# Substitutions in a nanobody against a RelE/ParE family toxin

The target was a type II toxin-antitoxin system RelE/ParE family toxin from Aquirufa, or possibly one domain of it: MKHRQLVFHGEYFKNYFDRQKPKIRDKIIWTMKIIQEQEQIPIDFFKHITGEKGLYEIRTEYSGTICRIFCFFDRDNSIVLINGFTKKTQKTPRVEIERALKIKNAYEYDK

The starting binder was a nanobody of 113 residues: EVQLVESGGGVVQPGGSLRLSCVASRIILGIKSMAWYRQTPGNQRDWLATIPYGDVLLYADSVKGRFTVSRDNAKNTVYLQMNSLRPEDTALYYCRDDENGYWGQGTLVTVSS

Computed backbone of the complex, before any changes:
Amino acid sequence: MKHRQLVFHGEYFKNYFDRQKPKIRDKIIWTMKIIQEQEQIPIDFFKHITGEKGLYEIRTEYSGTICRIFCFFDRDNSIVLINGFTKKTQKTPRVEIERALKIKNAYEYDK
Amino acid sequence: EVQLVESGGGVVQPGGSLRLSCVASRIILGIKSMAWYRQTPGNQRDWLATIPYGDVLLYADSVKGRFTVSRDNAKNTVYLQMNSLRPEDTALYYCRDDENGYWGQGTLVTVSS
Repeated sequence: MKHRQLVFHGEYFKNYFDRQKPKIRDKIIWTMKIIQEQEQIPIDFFKHITGEKGLYEIRTEYSGTICRIFCFFDRDNSIVLINGFTKKTQKTPRVEIERALKIKNAYEYDK
Repeated sequence: EVQLVESGGGVVQPGGSLRLSCVASRIILGIKSMAWYRQTPGNQRDWLATIPYGDVLLYADSVKGRFTVSRDNAKNTVYLQMNSLRPEDTALYYCRDDENGYWGQGTLVTVSS
């Protein structure tokens, strides 16, 4: 049973996903299945970006590699996947957040 | 090594439906990631929908709610059901084995009055 739909906007997610090693891609796919199927998404997999209204990150990791995929809810409650990055430090780089916000604002302006 | 053959393209009026088929020359259970793309002249191929590593179905936002991917493993076939077609859906449609990088020849869909 799916509680929500995941969609992608542009090529942002595909470009990130295709650069990942197979086991990391498998783990990203598994995380997305949890997000689609669970009535309540565990915070370990899905978290609001503090201070950035409407911006969320999908959270997954495998063997020390930490992946983050920015996303937001559309009007129909689908989750729109945009840019992702591999976290090399404990801090989410501000440049990646700003990139995600630009993409989100452009998407919402055209609506 | 795998050959992919698309079919089902044609001319349809706006609001109409088409079902595309992609037949693989090998058992598709051995192909872990298959996808549909489309291309208009002078542009890159756009990723539309995919079945990556099992039954997770991802769609581009431009086609959500209108396009549905399915597969019939016994027939080595992946389908793209296209509903509520619009003129901007006019394109050459490809299936691809994304794991191994093999493309089909494409099937043309034209949506016009």

Residues are numbered sequentially along each chain, without an antibody numbering scheme. All structures and binding outcomes here were computed, and none was measured in an assay.

The site combined a strand, carrying target Val7, Phe8 and His9, with a helical surface that included Lys14, Asp26, Ile29, Met32 and Lys33. The starting binder met it through CDR2 and nearby framework. Binder Tyr59 and Asp61 formed backbone hydrogen bonds with target Phe8, Trp47 and Leu58 packed against that residue, and binder Lys64 paired with target Asp74 and Asp76.

Each variant was built on the running best, initially the starting design, and compared with it.

## Histidine in place of binder Tyr59

This CDR2 variant was predicted to come out behind the running best. Tyr59 had bonded backbone to backbone with target Phe8, but with histidine no reliable complex emerged. Histidine can make the same backbone bond, so the tyrosine side chain may have helped hold this segment in position.

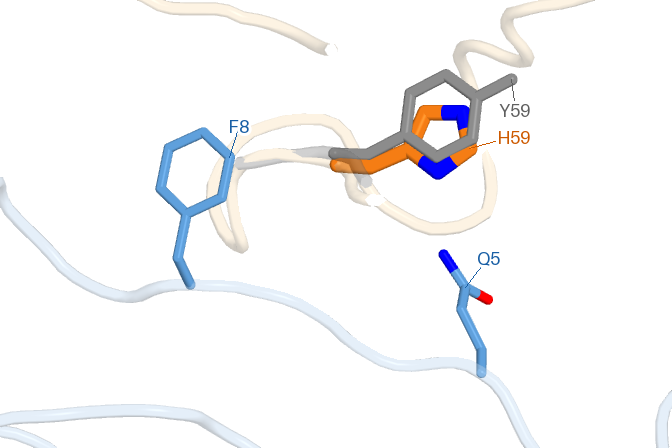
Histidine in place of binder Tyr59 near target Gln5 and Phe8, with the old side chain gray, the new one orange and target residues blue. Only one of the repeated predictions is pictured each time, with dashes for its possible hydrogen bonds; the text follows the consensus of the predictions, so the two can differ.

## Glutamine in place of binder Tyr53, methionine in place of Leu58

With these two CDR2 substitutions, the binder was predicted to be far inferior. Tyr53 had rested against target Asp26, and Leu58 against the hydrophobic cluster of Phe8, Phe13 and Met32. The variant's placement was uncertain. Losing a ring or gaining a more flexible chain could each have loosened the fit.

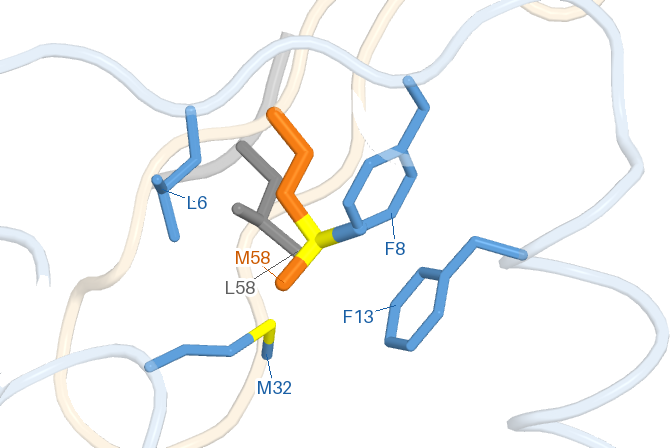
Methionine in place of binder Leu58, with target Leu6, Phe8, Phe13 and Met32.

## Lysine in place of binder Tyr59

With lysine here, the binder was expected to bind much worse. The model no longer located it convincingly, so the backbone bond to target Phe8 could not be assessed. A flexible, charged chain was presumably a poor substitute for the tyrosine ring.

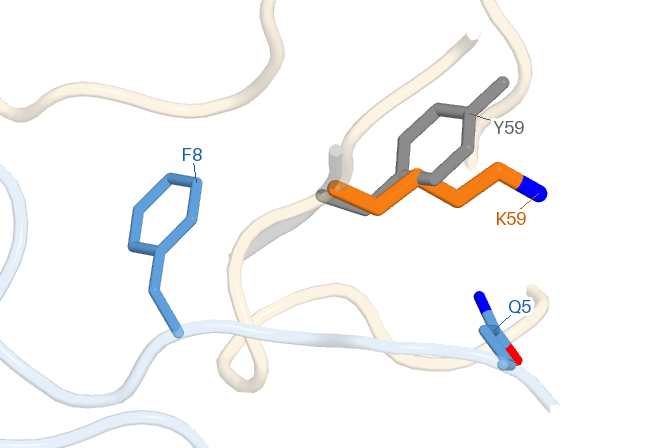
Lysine in place of binder Tyr59, overlaid on the earlier pose near target Gln5 and Phe8.

## Aspartate in place of binder Glu99

This CDR3 substitution was expected to leave affinity about intact. Glu99 had no consistent partner, whereas Asp99 packed against target Lys2 and formed a salt bridge with it. The binder also sat differently, so this was no simple addition to the old interface. The starting design remained the running best.

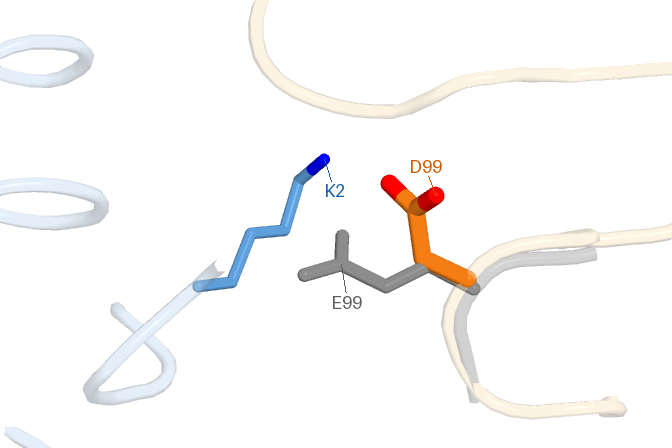
Aspartate in place of binder Glu99 beside target Lys2, with the old binder overlaid on the new pose.

## Phenylalanine in place of binder Leu58, leucine in place of Asp98

Against the running best, this pair lowered predicted affinity, and no dependable pose was found. Phenylalanine may have crowded the space that Leu58 filled among target Phe8, Phe13 and Met32. Asp98 in CDR3 had lacked a steady contact, but removing its charge could also have mattered.

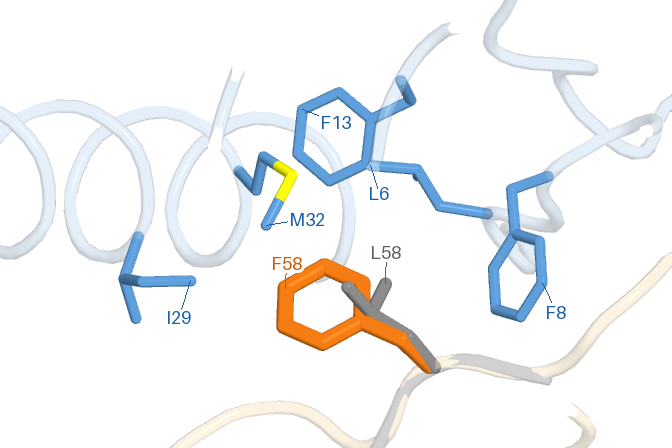
Phenylalanine in place of binder Leu58, overlaid on the earlier pose among target Leu6, Phe8, Phe13, Ile29 and Met32.

## Glutamine in place of binder Leu58

In this variant, modelled recognition of the target was poorer than in the running best. The packing against target Phe8, Phe13 and Met32 gave way to an ill-defined complex. Glutamine is near leucine in size, which suggested that the problem was a polar amide in hydrophobic surroundings.

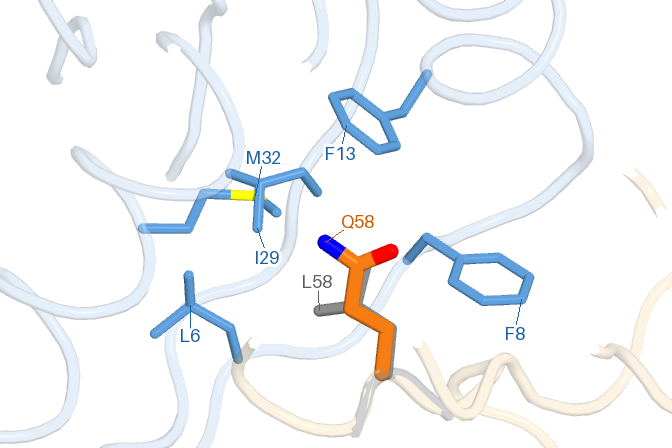
Glutamine in place of binder Leu58, overlaid on the earlier pose among target Leu6, Phe8, Phe13, Ile29 and Met32.

## Leucine in place of binder Met34, phenylalanine in place of Leu58

This variant was predicted to fall far behind the running best, and its docking was unresolved. Met34 in CDR1 had no steady target contact, while Leu58 had occupied the hydrophobic cluster. Both variants carrying Phe58 had fared poorly, consistent with crowding, although neither tested it alone.

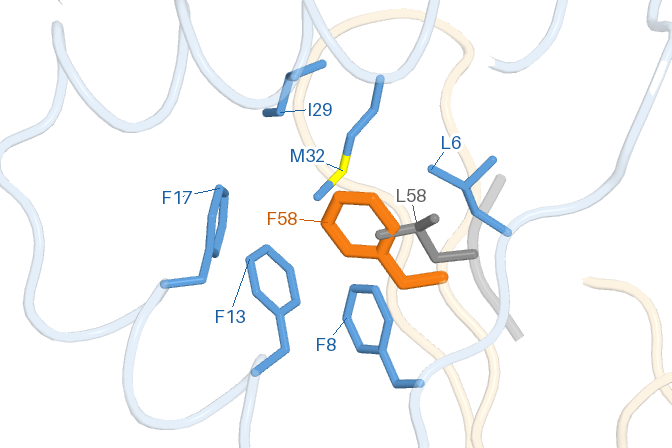
Phenylalanine in place of binder Leu58, with target Leu6, Phe8, Phe13, Phe17, Ile29 and Met32.

## Serine in place of binder Gly30, arginine in place of Ser33

With these CDR1 substitutions installed, the binder was predicted to be superior, and it became the running best. Neither original residue had engaged the target steadily, nor did Ser30. Arg33, however, packed against target Phe17 and formed a salt bridge with Asp18, despite lying near the like charge of Arg25. Elsewhere, binder Leu57 gained a backbone hydrogen bond to target Gln36.

Arginine offers reach, a flat group suited to aromatic packing and a positive charge. That made it the likelier contributor, though this pair could not establish it.

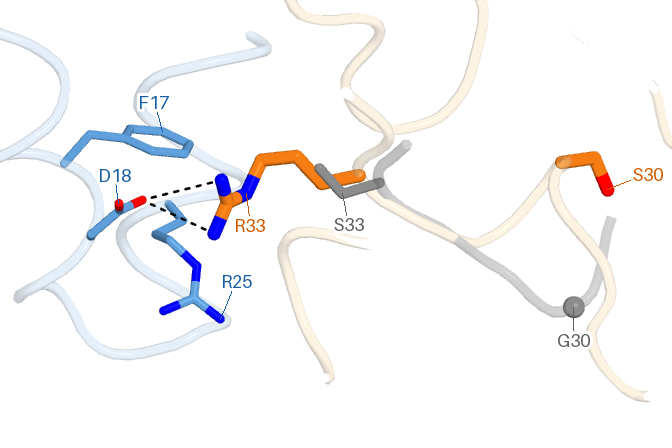
Arginine in place of binder Ser33 and serine in place of Gly30, with target Phe17, Asp18 and Arg25.

## Serine in place of binder Arg33, glutamate in place of Asp98

With both in place, the binder was expected to bind far worse, and it had no trustworthy pose. Serine was probably too short to reproduce the contacts of Arg33 with target Phe17 and Asp18. Asp98 had only grazed target Lys14, and the effect of lengthening it could not be separated out.

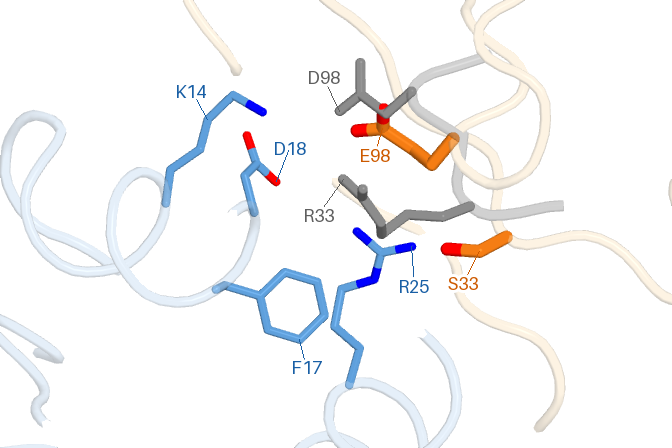
Serine in place of binder Arg33 and glutamate in place of Asp98, with target Lys14, Phe17, Asp18 and Arg25.

## Leucine in place of binder Met34

On its own, this substitution was expected to raise affinity, and it was carried forward. Neither side chain touched the target consistently, so the effect was probably indirect, perhaps through the seating of CDR1. Binder Lys32 gained a salt bridge with target Asp26, and Leu57 gained packing against Ile29. Binder Val56 lost its contacts with target Ile29 and Lys33, and Asp55 its backbone bond to target Lys2.

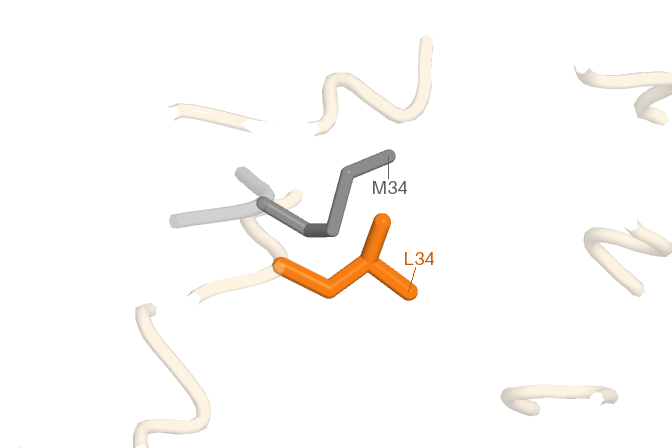
Leucine in place of binder Met34, with no target residue close enough to be drawn.

## Serine in place of binder Arg33

Relative to the running best, this reversion sharply lowered computed affinity. Arg33 had packed against target Phe17, whereas serine found no lasting partner. CDR2 contacts shifted too, with binder Asp55 losing its salt bridge to target Lys33. This variant isolated the value of Arg33. Since its bridge to target Asp18 was already absent from the running best, packing seemed an important part of that value.

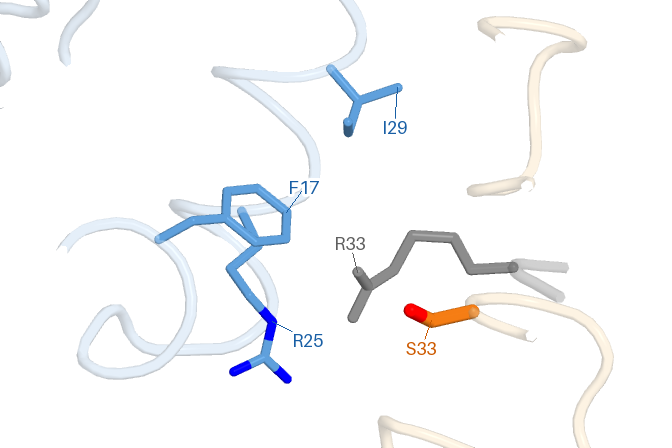
Serine in place of binder Arg33, with target Phe17, Arg25 and Ile29.

## Arginine in place of binder Lys32

Predicted recognition was far poorer in this variant. Lys32 had formed a salt bridge with target Asp26, but arginine yielded no well-defined complex. The charge was unchanged, so the bulk or geometry of the guanidinium group may have been at fault.

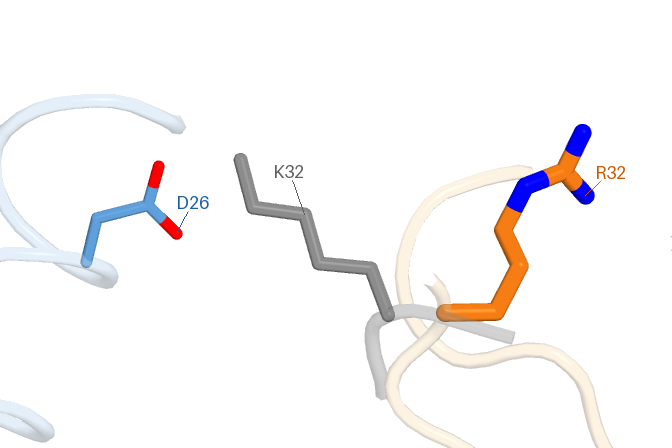
Arginine in place of binder Lys32, overlaid on the earlier pose beside target Asp26.

## Histidine in place of binder Tyr59, on the Leu34 design

This variant was predicted to come out far behind the running best. His59 kept the backbone bond to target Phe8, so that bond did not explain the loss. Nearby, binder Leu57 left target Ile29 and Met32, and Val56 took over those contacts. This again suggested that tyrosine helped position CDR2.

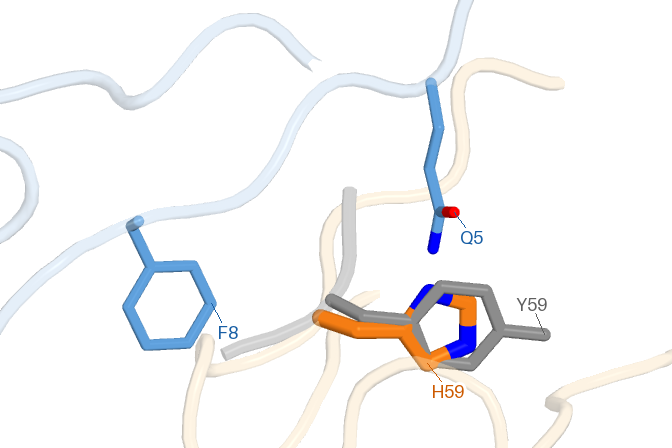
Histidine in place of binder Tyr59, with target Gln5 and Phe8.

## Tyrosine in place of binder Leu58, serine in place of Glu99

With this pair installed, the modelled binder was markedly inferior and could not be placed with confidence. Leu58 had been nestled among target Leu6, Phe8, Phe13 and Leu81, where a larger ring with a hydroxyl might fit badly. Serine removed a negative charge near target Asp26, but any benefit was hidden in the combined result.

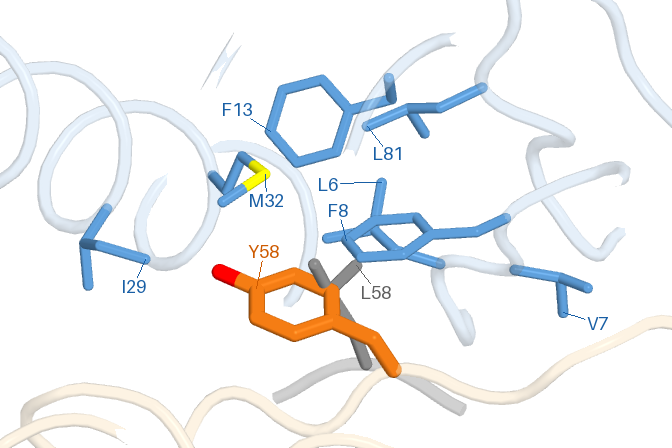
Tyrosine in place of binder Leu58, with target Leu6, Phe8, Phe13, Met32 and Leu81 among its neighbours.

## Asparagine in place of binder Lys32

With asparagine in place, the binder was expected to bind much worse. The salt bridge to target Asp26 disappeared, and the shorter, neutral side chain made no steady contact. Binder Leu57 also lost its packing against target Ile29 and Met32. Together with the arginine variant, this suggested a need for both the charge and the shape of lysine.

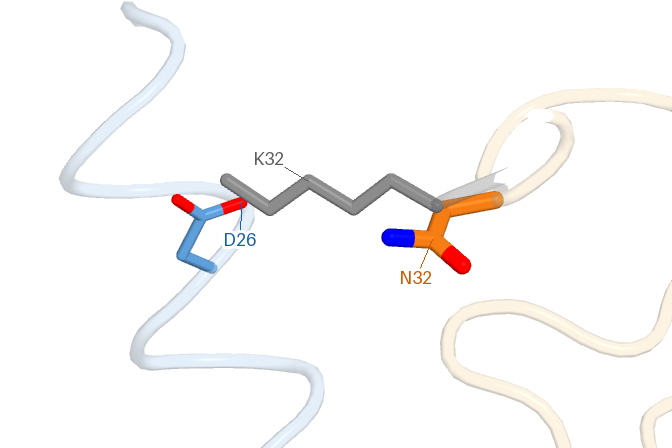
Asparagine in place of binder Lys32, with target Asp26.

## Alanine in place of binder Pro52

This CDR2 substitution was expected to raise affinity, and it entered the running best. Alanine packed against target Ile29, as proline had. Binder Gly54 and Asp55 gained backbone hydrogen bonds to target Lys33 and Lys2, respectively, and Val56 regained Ile29. The Asp55 salt bridge and some framework packing were lost. Removing the proline ring may have freed the loop to settle against the target.

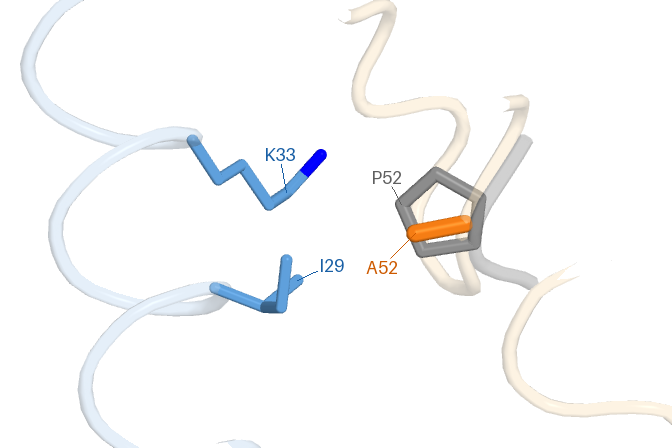
Alanine in place of binder Pro52, with target Ile29 and Lys33.

## Serine in place of binder Tyr53, glutamate in place of Asp98

Compared with the running best, this pair raised predicted affinity, and both were kept. Tyr53 had hydrogen bonded to the backbone of target Asp26 and packed against Ile29, which serine merely brushed. Glu98 retained the salt bridge that Asp98 had made with target Lys14, while coming near the like charge of Asp18. These contacts did not explain the gain, and neither substitution could be credited alone.

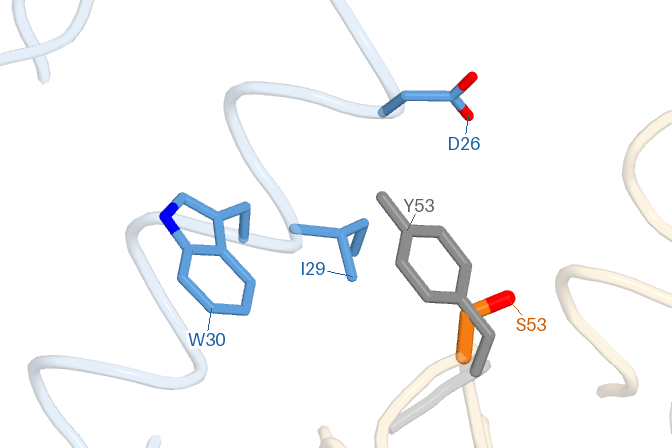
Serine in place of binder Tyr53, with target Asp26, Ile29 and Trp30.

## Leucine in place of binder Ser53, glutamine in place of Glu99

Computed recognition was poorer in this variant than in the running best. Leucine made no more than serine's glancing contact with target Ile29. Glu99 had by now formed a salt bridge with target Arg25, which neutral glutamine lost, and binder Lys32 stopped packing against target Asp26. The missing bridge was a plausible cause, though Leu53 may have contributed.

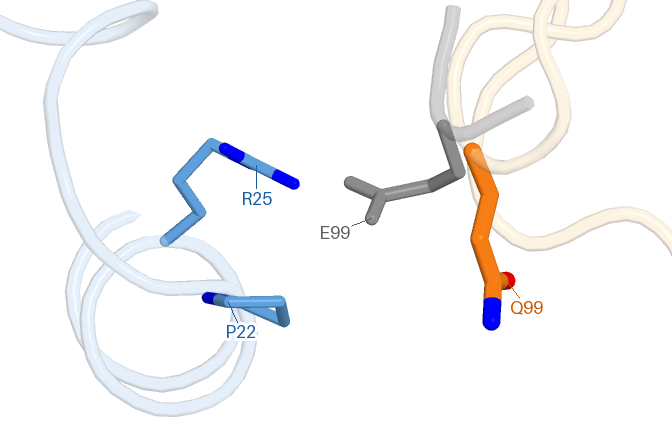
Glutamine in place of binder Glu99, with target Pro22 and Arg25.

## Methionine in place of binder Arg33, lysine in place of Leu57

This variant was predicted to finish far behind the running best, with no settled binding mode. Arg33 had packed against target Phe17 and Ile29, and methionine offered length without the flat, charged tip. Leu57 had packed against target Lys2 and made a backbone bond to Gln36, so lysine there may have met charge repulsion. Either substitution could have been responsible.

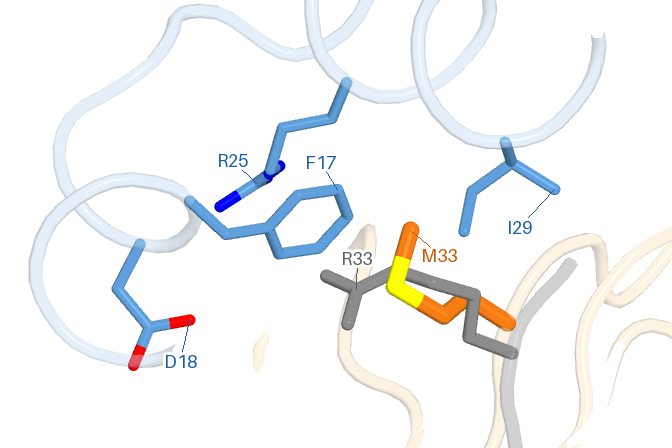
Methionine in place of binder Arg33, with target Phe17, Asp18, Arg25 and Ile29.

## The resulting design

The overall best carried Ser30, Arg33, Leu34, Ala52, Ser53 and Glu98. It was predicted to bind far better than the starting design, with a confidently modelled interface.

Its sequence was: EVQLVESGGGVVQPGGSLRLSCVASRIILSIKRLAWYRQTPGNQRDWLATIASGDVLLYADSVKGRFTVSRDNAKNTVYLQMNSLRPEDTALYYCRDEENGYWGQGTLVTVSS

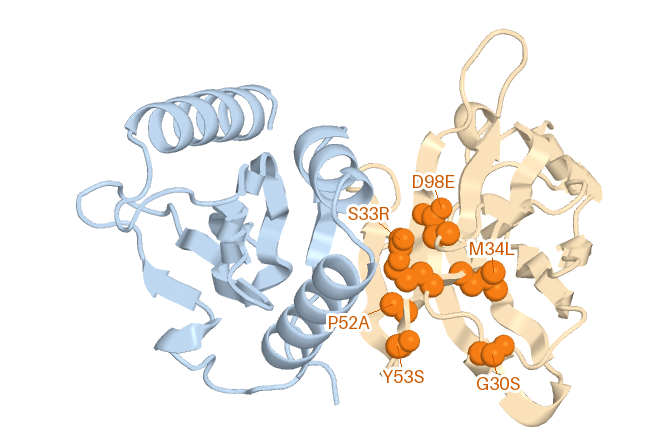
The final complex, with the target pale blue, the binder pale orange and side chains that differ from the start as orange spheres.

## What the predictions favored

Along the target strand, the predictions favored backbone pairing through binder Tyr59 and Asp61, with tyrosine preferred over histidine or lysine at 59. Beside it, the hydrophobic patch of target Leu6, Phe8 and Met32 suited leucine at binder 58. Glutamine there was disfavored, as was every combination containing methionine or an aromatic residue at that position. Framework Tyr37, Trp47 and Lys64 also carried the interface, but were never varied.

On the helical surface, the models favored binder Arg33 against target Phe17 and Ile29, and Lys32 against Asp26. The final design also placed acidic side chains at binder 98 and 99, opposite target Lys14 and Arg25. Leucine at 34 and alanine at 52 each helped, probably by adjusting the loops, and a small serine sufficed at 53. The predictions argued against shortening Arg33 to serine or replacing Lys32, even with a residue of the same charge.